Mutating a nanobody against an MmcQ/YjbR family protein

The target is an MmcQ/YjbR family DNA-binding protein from Micromonosporaceae.

Target sequence: MTAPGDVPPEVLDRLRPICLGLPETYEEPAWVGTRWRIRKRTIAHVLTVDPDRQPVHARAAAVGQPACLLTFRSPLDEIAGLLATGHPFYKPDWSPNVMGMVLDANTDWEEVGELLTESYCVMAPKRLAARVIPPAPPIG

Starting nanobody, numbered sequentially like the target: QVQLQESGGGLVQAGGSLRLSCVASGRSLSPFIKVWFRQAPGKERKFVAAILRRLRLYAESVKGRFTISRDNAKNTVHLQMNSLKPEDTAVYYCHSWRLLEKESYWGKGTQVTVSS

Predicted complex (target, then binder):
């Protein structure tokens, strides 16, 4: 059964392989939407925002209609570049290293994969972050 | 369908510098993680440096001496190698890794030789 504000299943089908492919990540429900975490630190949070019900998120994203939003962590020196891009990026004001992105039919999921991998590396212990780099193949 | 080609290797005296480049060609590929590995004779390939979008990772043995960077407009990754030591002598390989597709592409390598 879906609840009001549920994230579309097709969005979850895109996000799960990215997030759960990272070392020791786990998925859990948030108060609204779904989040993925490493060592109790959130690397990604997806939610469907209705401006009448989640006005803080809607205002931050400048959306006037229901929208699917993804928030994540960025290296501080990347934030200005993402904001200079404009849509789909926006800056939530509740943390210095949090970024937001409006998800829609034009979403570049390869870019989302890059962004979420960096979010993981910002938040994870260094030993786990190093495991994102694949080992050299044994055959050469 | 993607080819990676390294350049910039050669012979250099200890203490010198070299700049390696890796150009992707064929089709435009949005490499997820660009990595430099190196392989000394008779040894396994070892990680040297990696770059995500902005985040850079380095092997301890090269921190402070090597700098990885990318130029997306030219589909190129660079490795600036300063303060070179004879221990840095190796074939250096460019590698592009894509997490979702579990695909990797390798260059053929470029020889770096550091003489004392």
């Amino acid at each position: 059964m879906t609840a009001p504000g549920d994230v579309p299943p097709e969005v979850l089908d895109r996000l799960r392989p990215i997030c759960l492919g990272l070392p020791e990540t786990y998925e859990e429900p948030a108060w609204v939407g779904t989040r993925w975490r490493i060592r109790k630190r959130t690397i990604a949070h997806v939610l469907t925002v209705d401006p009448d019900r989640q006005p803080v998120h809607a205002r931050a994203a400048a959306v006037g209609q229901p929208a699917c939003l993804l928030t994540f962590r960025s290296p501080l020196d990347e934030i200005a570049g993402l904001l200079a891009t404009g849509h789909p990026f926006y800056k939530p004001d509740w943390s210095p290293n949090v970024m937001g992105m409006v998800l829609d039919a034009n979403t570049d999921w390869e870019e989302v994969g890059e962004l979420l991998t960096e979010s993981y590396c910002v938040m994870a212990p260094k030993r786990l972050a190093a495991r994102v780099i694949p080992p050299a193949p044994p055959i050469g | 369908q993607v080819q990676l080609q390294e350049s910039g290797g050669g012979l250099v005296q200890a203490g010198g510098s070299l700049r390696l480049s890796c150009v992707a060609s064929g089709r435009s590929l949005s490499p997820f993680i660009k990595v430099w590995f190196r392989q000394a004779p008779g040894k396994e390939r070892k990680f040297v440096a990696a770059i995500l979008r902005r985040l850079r990772l380095y092997a301890e043995s090269v921190k402070g001496r090597f700098t990885i960077s990318r130029d997306n407009a030219k589909n190129t990754v660079h490795l600036q190698m300063n303060s070179l030591k004879p221990e840095d002598t190796a074939v250096y390989y460019c590698h592009s890794w894509r997490l979702l597709e579990k695909e990797s592409y390798w260059g053929k390598g470029t020889q770096v030789t550091v003489s004392s």

All structures and effects on binding described here are computed, and none has been tested by experiment.

1. The first mutant combines S30L in CDR1 with R53G in CDR2. S30 only grazes the target's E114, whereas R53 forms salt bridges with the target's E78, E111 and E114, lies against L115 and makes a backbone hydrogen bond to E118. Predicted binding is greatly reduced, and the starting design remains the running best. No reliable complex emerges. Removing a positive charge from among several glutamates is a plausible cause, although S30L may contribute.

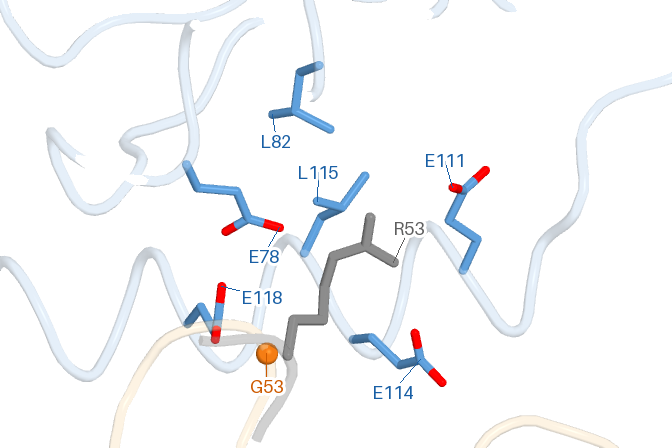
R53G, overlaid on the earlier pose, near target E78, E111, E114 and E118, with the old side chain gray, the new one orange and target residues blue. Each close-up shows one of several predicted models, with close polar atoms joined by dashes; some don't hold up in repeat predictions, and the text doesn't count them.

2. L52E replaces a CDR2 leucine resting against the target's T117 and E118, and R53Y replaces the salt-bridging arginine beside it. The pair is computed to be highly unfavorable and is dropped. The binding mode is uncertain, but tyrosine cannot form salt bridges, and a glutamate at 52 would probably be repelled by this acidic surface.

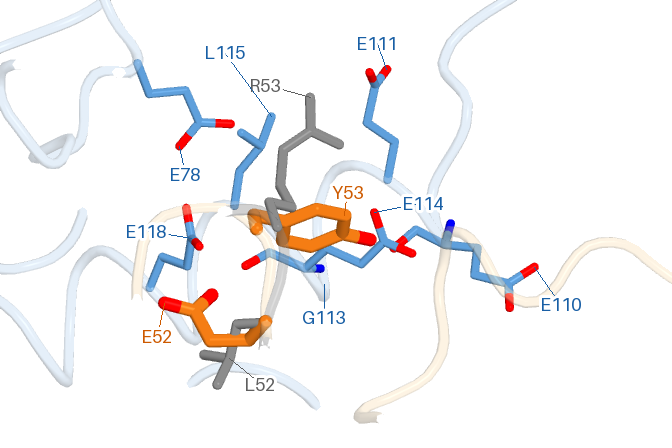
R53Y and L52E, overlaid on the earlier pose, near target E78, E111, E114 and E118.

3. F32W enlarges a CDR1 residue with no persistent target contact, while A50G trims a CDR2 residue that touches the target's I133. These mutations are expected to hurt and are not kept. W32 gains a backbone hydrogen bond to the target's E114, but G50 no longer reaches I133, and the binder's R53 loses its backbone bond to E118. The losses apparently outweigh the gain.

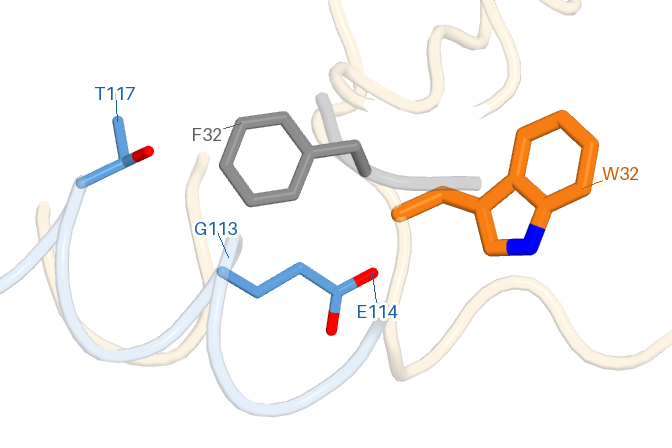
F32W beside target G113, E114 and T117.

4. F32H changes the same noncontacting phenylalanine, and I33Y replaces a neighbor that brushes the target's V132 and I133. Predicted binding falls sharply, so the running best stands. The mutant cannot be placed with confidence. Tyrosine may be too bulky at 33, but the sparse original contacts do not explain the result.

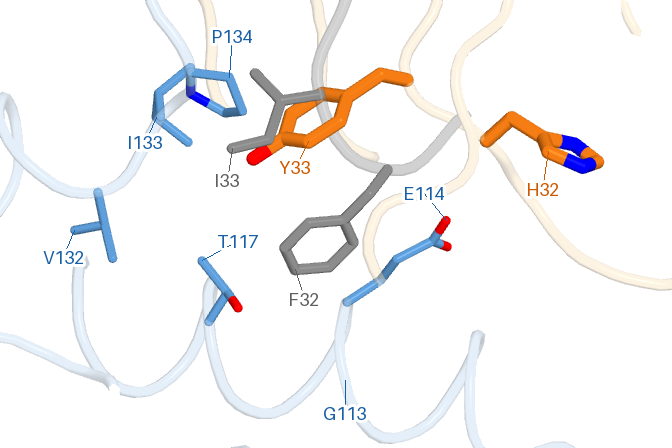
I33Y and F32H near target E114, T117, V132 and I133.

5. This mutant carries P31R, L57M and R98E. P31 in CDR1 lightly touches the target's E114, L57 in CDR2 lightly touches I133, and R98 in CDR3 forms a salt bridge with E110. Predicted binding is greatly improved, and all three mutations enter the running best. R31 forms salt bridges with the target's D108, E110 and E114, M57 settles against I133, and E98 makes no lasting contact. One salt bridge is thus traded for a broader network, with added hydrophobic packing, though no single mutation can be credited.

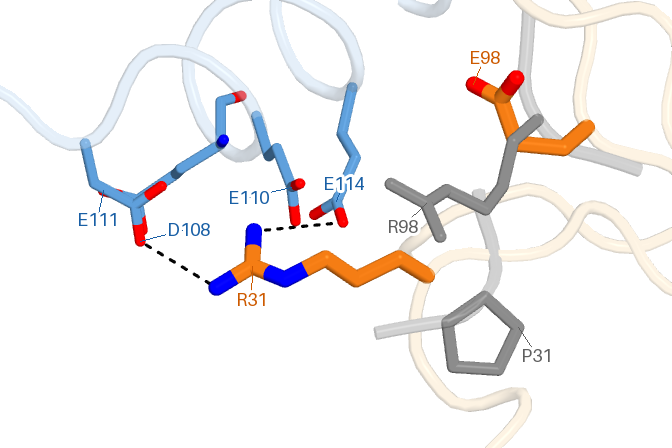
P31R and R98E near target D108, E110, E111 and E114.

6. R31L replaces the arginine that now pairs with the target's D108, E110 and E114, and V35I enlarges a CDR1 residue lying against I133. The combination is expected to hurt considerably and is discarded. L31 touches the target's E110 and G113 but has no charge to offer, while I35 keeps the I133 contact. The missing salt bridges are the likelier cause, suggesting that nonpolar contact is a poor substitute here.

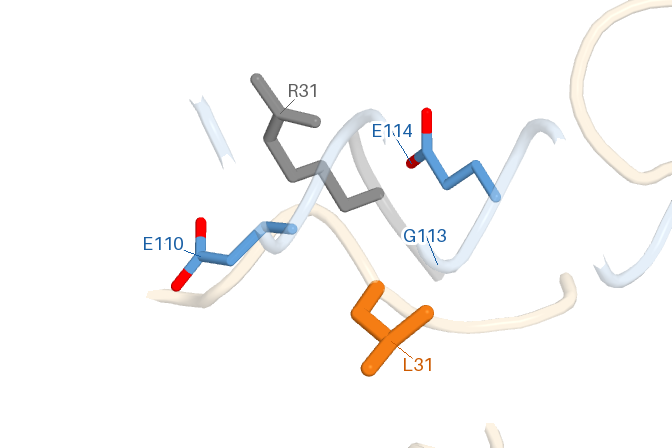
R31L beside target E110, G113 and E114, with the old binder overlaid on the new pose.

7. R54A removes a CDR2 side chain that forms a salt bridge and a hydrogen bond with the target's D77. L100V shortens a CDR3 residue in contact with the target's I18. Predicted binding is reduced, and neither is retained. A54 still touches the target's E78 and keeps its backbone bond to E118, but the D77 interactions disappear and V100 loses steady contact. Either loss could matter in this background.

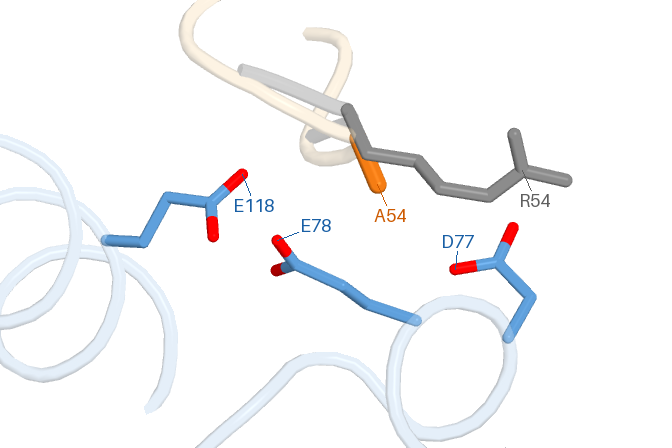
R54A near target D77, E78 and E118.

8. R53K alters the arginine among the target's glutamates, L55P replaces a CDR2 residue touching P75, E118 and C121, and H95S replaces a CDR3 residue that skims P134. The set is computed to be strongly unfavorable and is rejected. No dependable pose is found. Lysine retains the charge but has fewer hydrogen-bond donors, and proline lacks the backbone NH that may support the bond from 55 to the target's E118. This mutant therefore cannot show whether lysine alone would serve.

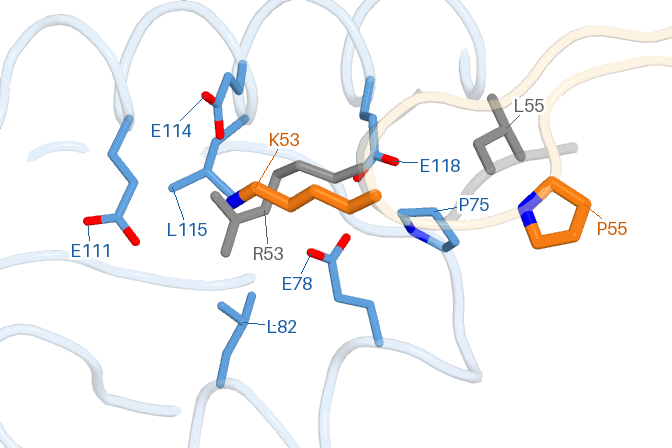
R53K and L55P, overlaid on the earlier pose, near target P75, E78, E114 and E118.

9. L52I and L100I reshape leucines that contact the target's T117 and E118, and its I18, respectively, while R53Q neutralizes the salt-bridging arginine. Predicted binding drops steeply, leaving the running best as it is. The complex is too uncertain to yield contacts. Lost charge at 53 is the most obvious suspect, though branching closer to the backbone at 52 or 100 may also interfere.

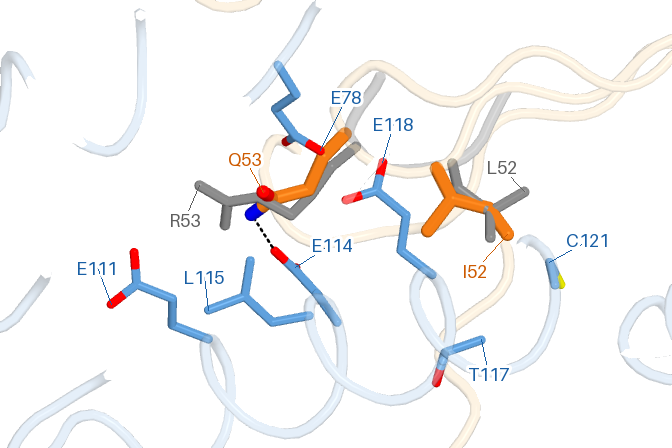
R53Q and L52I near target E78, E111, E114, T117 and E118.

10. F32G strips away the phenylalanine that makes no steady contact, and R54A again removes the partner of the target's D77. Predicted binding is essentially unchanged, and the mutant is not adopted. G32 makes a backbone hydrogen bond to the target's E114, and A54 lies against P75 and E78. Nearby, the binder's R31 loses its salt bridge to E110, while R53 exchanges its backbone bond to E118 for a salt bridge. Gains and losses seem to cancel.

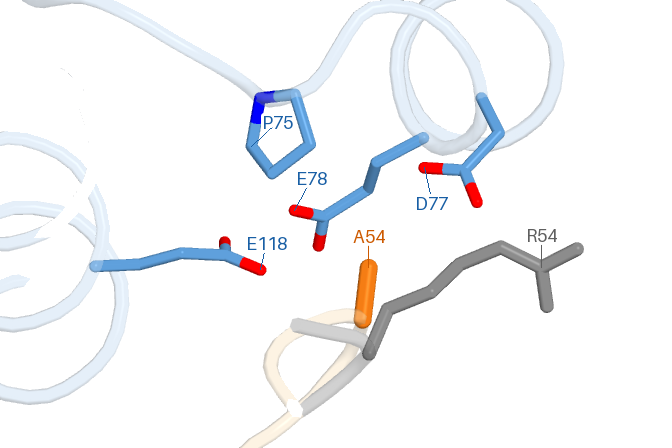
R54A near target P75, D77, E78 and E118.

11. R31F and R54P replace the arginines facing the target's D108, E110 and E114, and its D77, respectively. L99S changes a CDR3 residue in slight contact with the target's L22, T117 and V132. These mutations are expected to hurt badly and are set aside. No convincing complex is obtained. Phenylalanine cannot reproduce the salt bridges at 31, and proline may distort the CDR2 backbone where it bonds to the target's E118.

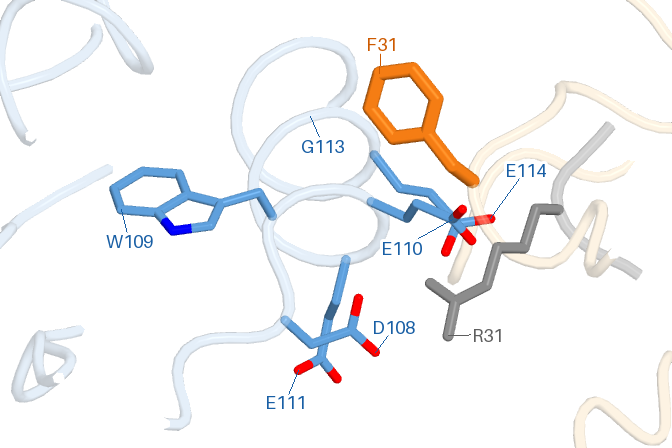
R31F near target D108, E110, E111 and E114.

12. F32G returns with L99I, L100V and S104Q. F32 and the CDR3 residue S104 have no steady partners, L99 meets the target only lightly, and L100 touches its I18. The mutant is computed to be favorable and becomes the running best. G32 bonds through its backbone to the target's E114, and I99 and V100 both make backbone bonds to E110. I99 also rests against G113 and E114, V100 reaches I18 and E110, and Q104 just meets P137. Closer seating of CDR3 on the target's helix probably offsets the lost salt bridges from R31 to E110 and from R53 to E111. V100 made no steady contact in mutant 7, so its fit appears to depend on its neighbors.

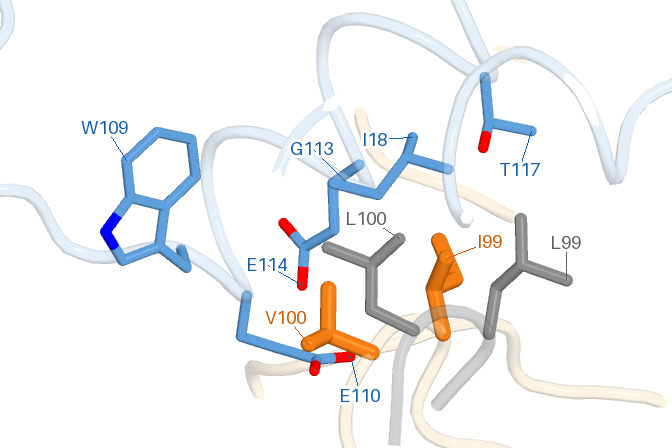
L99I and L100V near target I18, E110, G113 and E114, with the old binder overlaid on the new pose.

13. A50P changes an alanine touching the target's I133, and R53Q replaces the arginine now paired with E78, E114 and E118. Predicted binding is much reduced, and both are discarded. Q53 hydrogen-bonds to the target's E114 and still touches L115, but forms no salt bridges. P50 keeps the I133 contact, while the binder's framework residue F47 loses it. A neutral amide seems inadequate at 53, although the proline may share the blame.

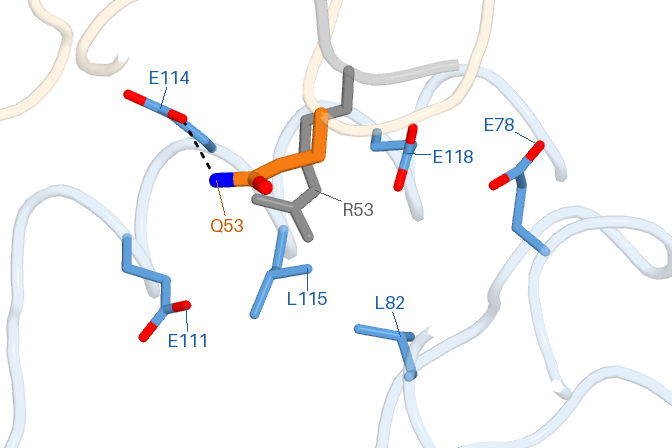
R53Q near target E78, E114, L115 and E118.

14. The next mutations are G32D, W97F and V100F. G32 bonds to the target's E114, W97 in CDR3 lies against P134, and V100 touches I18 and bonds to E110. Together they are computed to be unfavorable, so the running best is retained. F97 preserves the P134 contact, but D32 loses the E114 bond, and F100 touches E110 and G113 without the backbone bond or the I18 contact. Repulsion of the aspartate and the bulk of F100 may each unseat their loops.

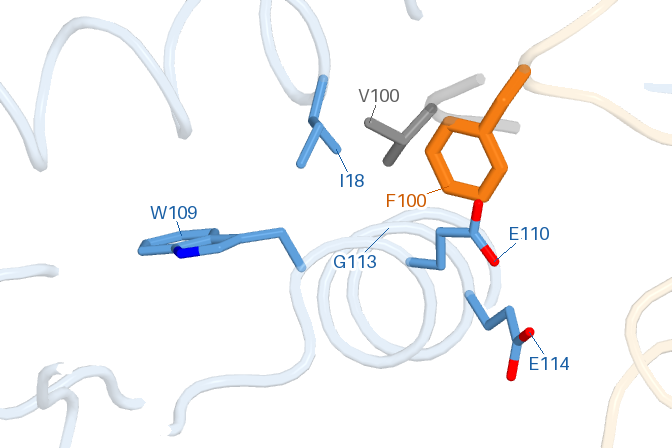
V100F near target I18, E110, G113 and E114.

15. R54A, which removes the salt bridge to the target's D77, is now paired with E101S, at a CDR3 position whose backbone bonds to E110. This pair is expected to help and is carried into the running best. A54 lies against the target's P75 and E78, and both positions keep their backbone bonds. The binder's R53 regains its salt bridge to E111, and L55 its backbone bond to E118. Serine may relieve repulsion near E110. Since R54A has accompanied worse, unchanged and better predictions, it looks tolerable in some backgrounds rather than beneficial in itself.

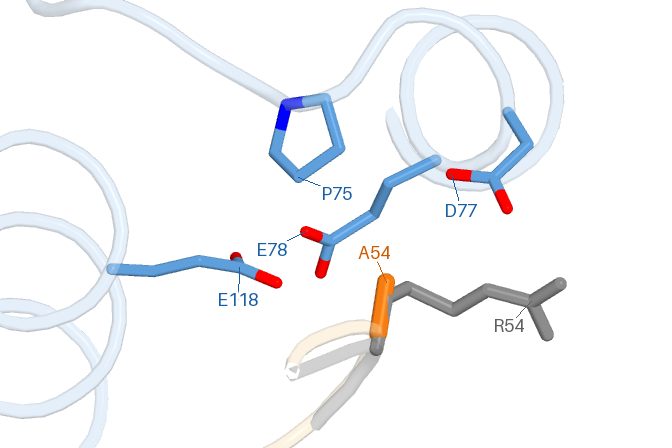
R54A beside target P75, D77, E78 and E118.

16. This mutant combines R31Q, G32R, R53N and I99Q. R31 pairs with the target's D108, G32 bonds to E114, R53 pairs with E78, E111 and E114, and I99 lies along G113, E114 and T117. Predicted binding is reduced, and the set is not kept. Q31 and N53 form no salt bridges, and R32 supplies only the existing backbone bond. Q99 adds a hydrogen bond to the target's T117, and the binder's I33 gains one to E114, but these apparently do not replace the charge pairs.

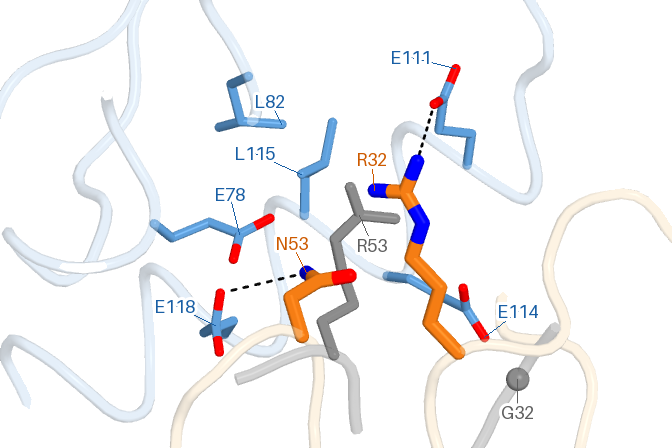
R53N and G32R near target E78, E111, E114 and E118.

17. G32S and S101D alter residues whose backbones bond to the target's E114 and E110, respectively. The effect is computed to be strongly unfavorable, and the running best stays. S32 preserves its bond, whereas D101 loses its own and puts a negative charge close to E110. Repulsion is a likely cause. Glutamate at 101 did keep the bond, perhaps because its longer side chain can carry the charge farther away.

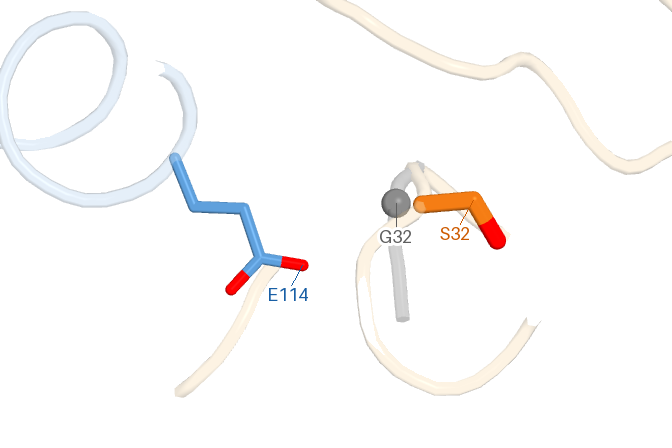
G32S beside target E114.

18. R53N, A54G and L55R change consecutive CDR2 residues. R53 pairs with the target's glutamates, A54 touches P75 and E78, L55 touches C121, and the latter two make backbone bonds to E118. The mutations are expected to hurt and are not adopted. N53 hydrogen-bonds to E118, G54 shifts its backbone bond to E78, and R55 touches C121 but loses the E118 bond. The relocated arginine finds no salt bridge, suggesting that the placement of charge matters more than its total.

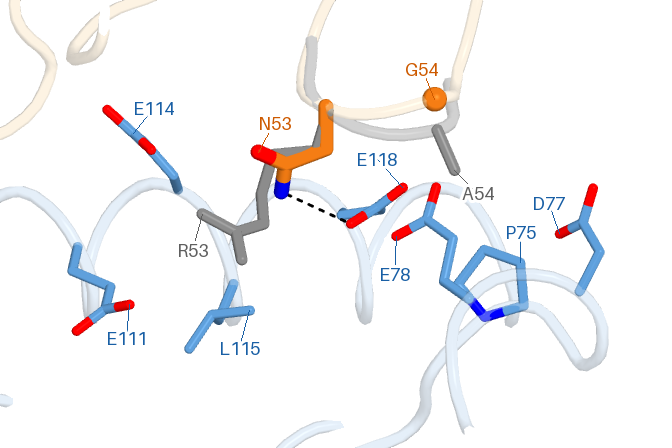
R53N and A54G near target P75, E78, E114 and E118.

The best design overall is mutant 15, which carries P31R, F32G, R54A, L57M, R98E, L99I, L100V, E101S and S104Q. Its predicted binding is greatly improved over the start, and its interface is modeled with confidence.

Final nanobody: QVQLQESGGGLVQAGGSLRLSCVASGRSLSRGIKVWFRQAPGKERKFVAAILRALRMYAESVKGRFTISRDNAKNTVHLQMNSLKPEDTAVYYCHSWEIVSKEQYWGKGTQVTVSS

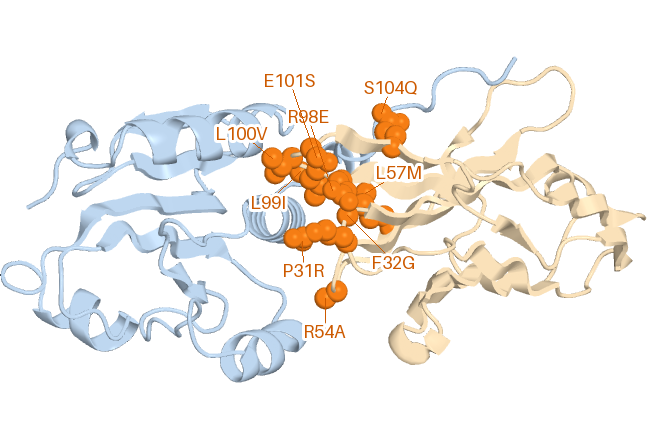
The final complex, with the target pale blue, the binder pale orange and side chains that differ from the start as orange spheres.

Against this target, the predictions favor arginine at binder positions 31 and 53, facing the target's D108 and its E78, E111 and E114 cluster. Every mutant replacing either arginine fares worse, although each also carries other mutations. The models likewise favor backbone hydrogen bonds to the target's acidic helix: from binder position 32 to E114, from 54 and 55 to E118, and from 99 through 101 to E110. Small residues suit 32, 54 and 101 in the final design, with aliphatic ones at 52, 55, 99 and 100.

The target's loop from I133 to I139 is best met by nonpolar surface. The binder's I33, V35, F47, A50 and M57 surround I133, W97 covers P134, and framework residues F37, R45 and W106 meet A136, P137 and I139 between them. The predictions argue for caution with proline in CDR2, bulky rings at 33 or 100, and acidic residues at 32, 52 or 101. E98 persists near the target's E110, but nothing shows that its charge helps.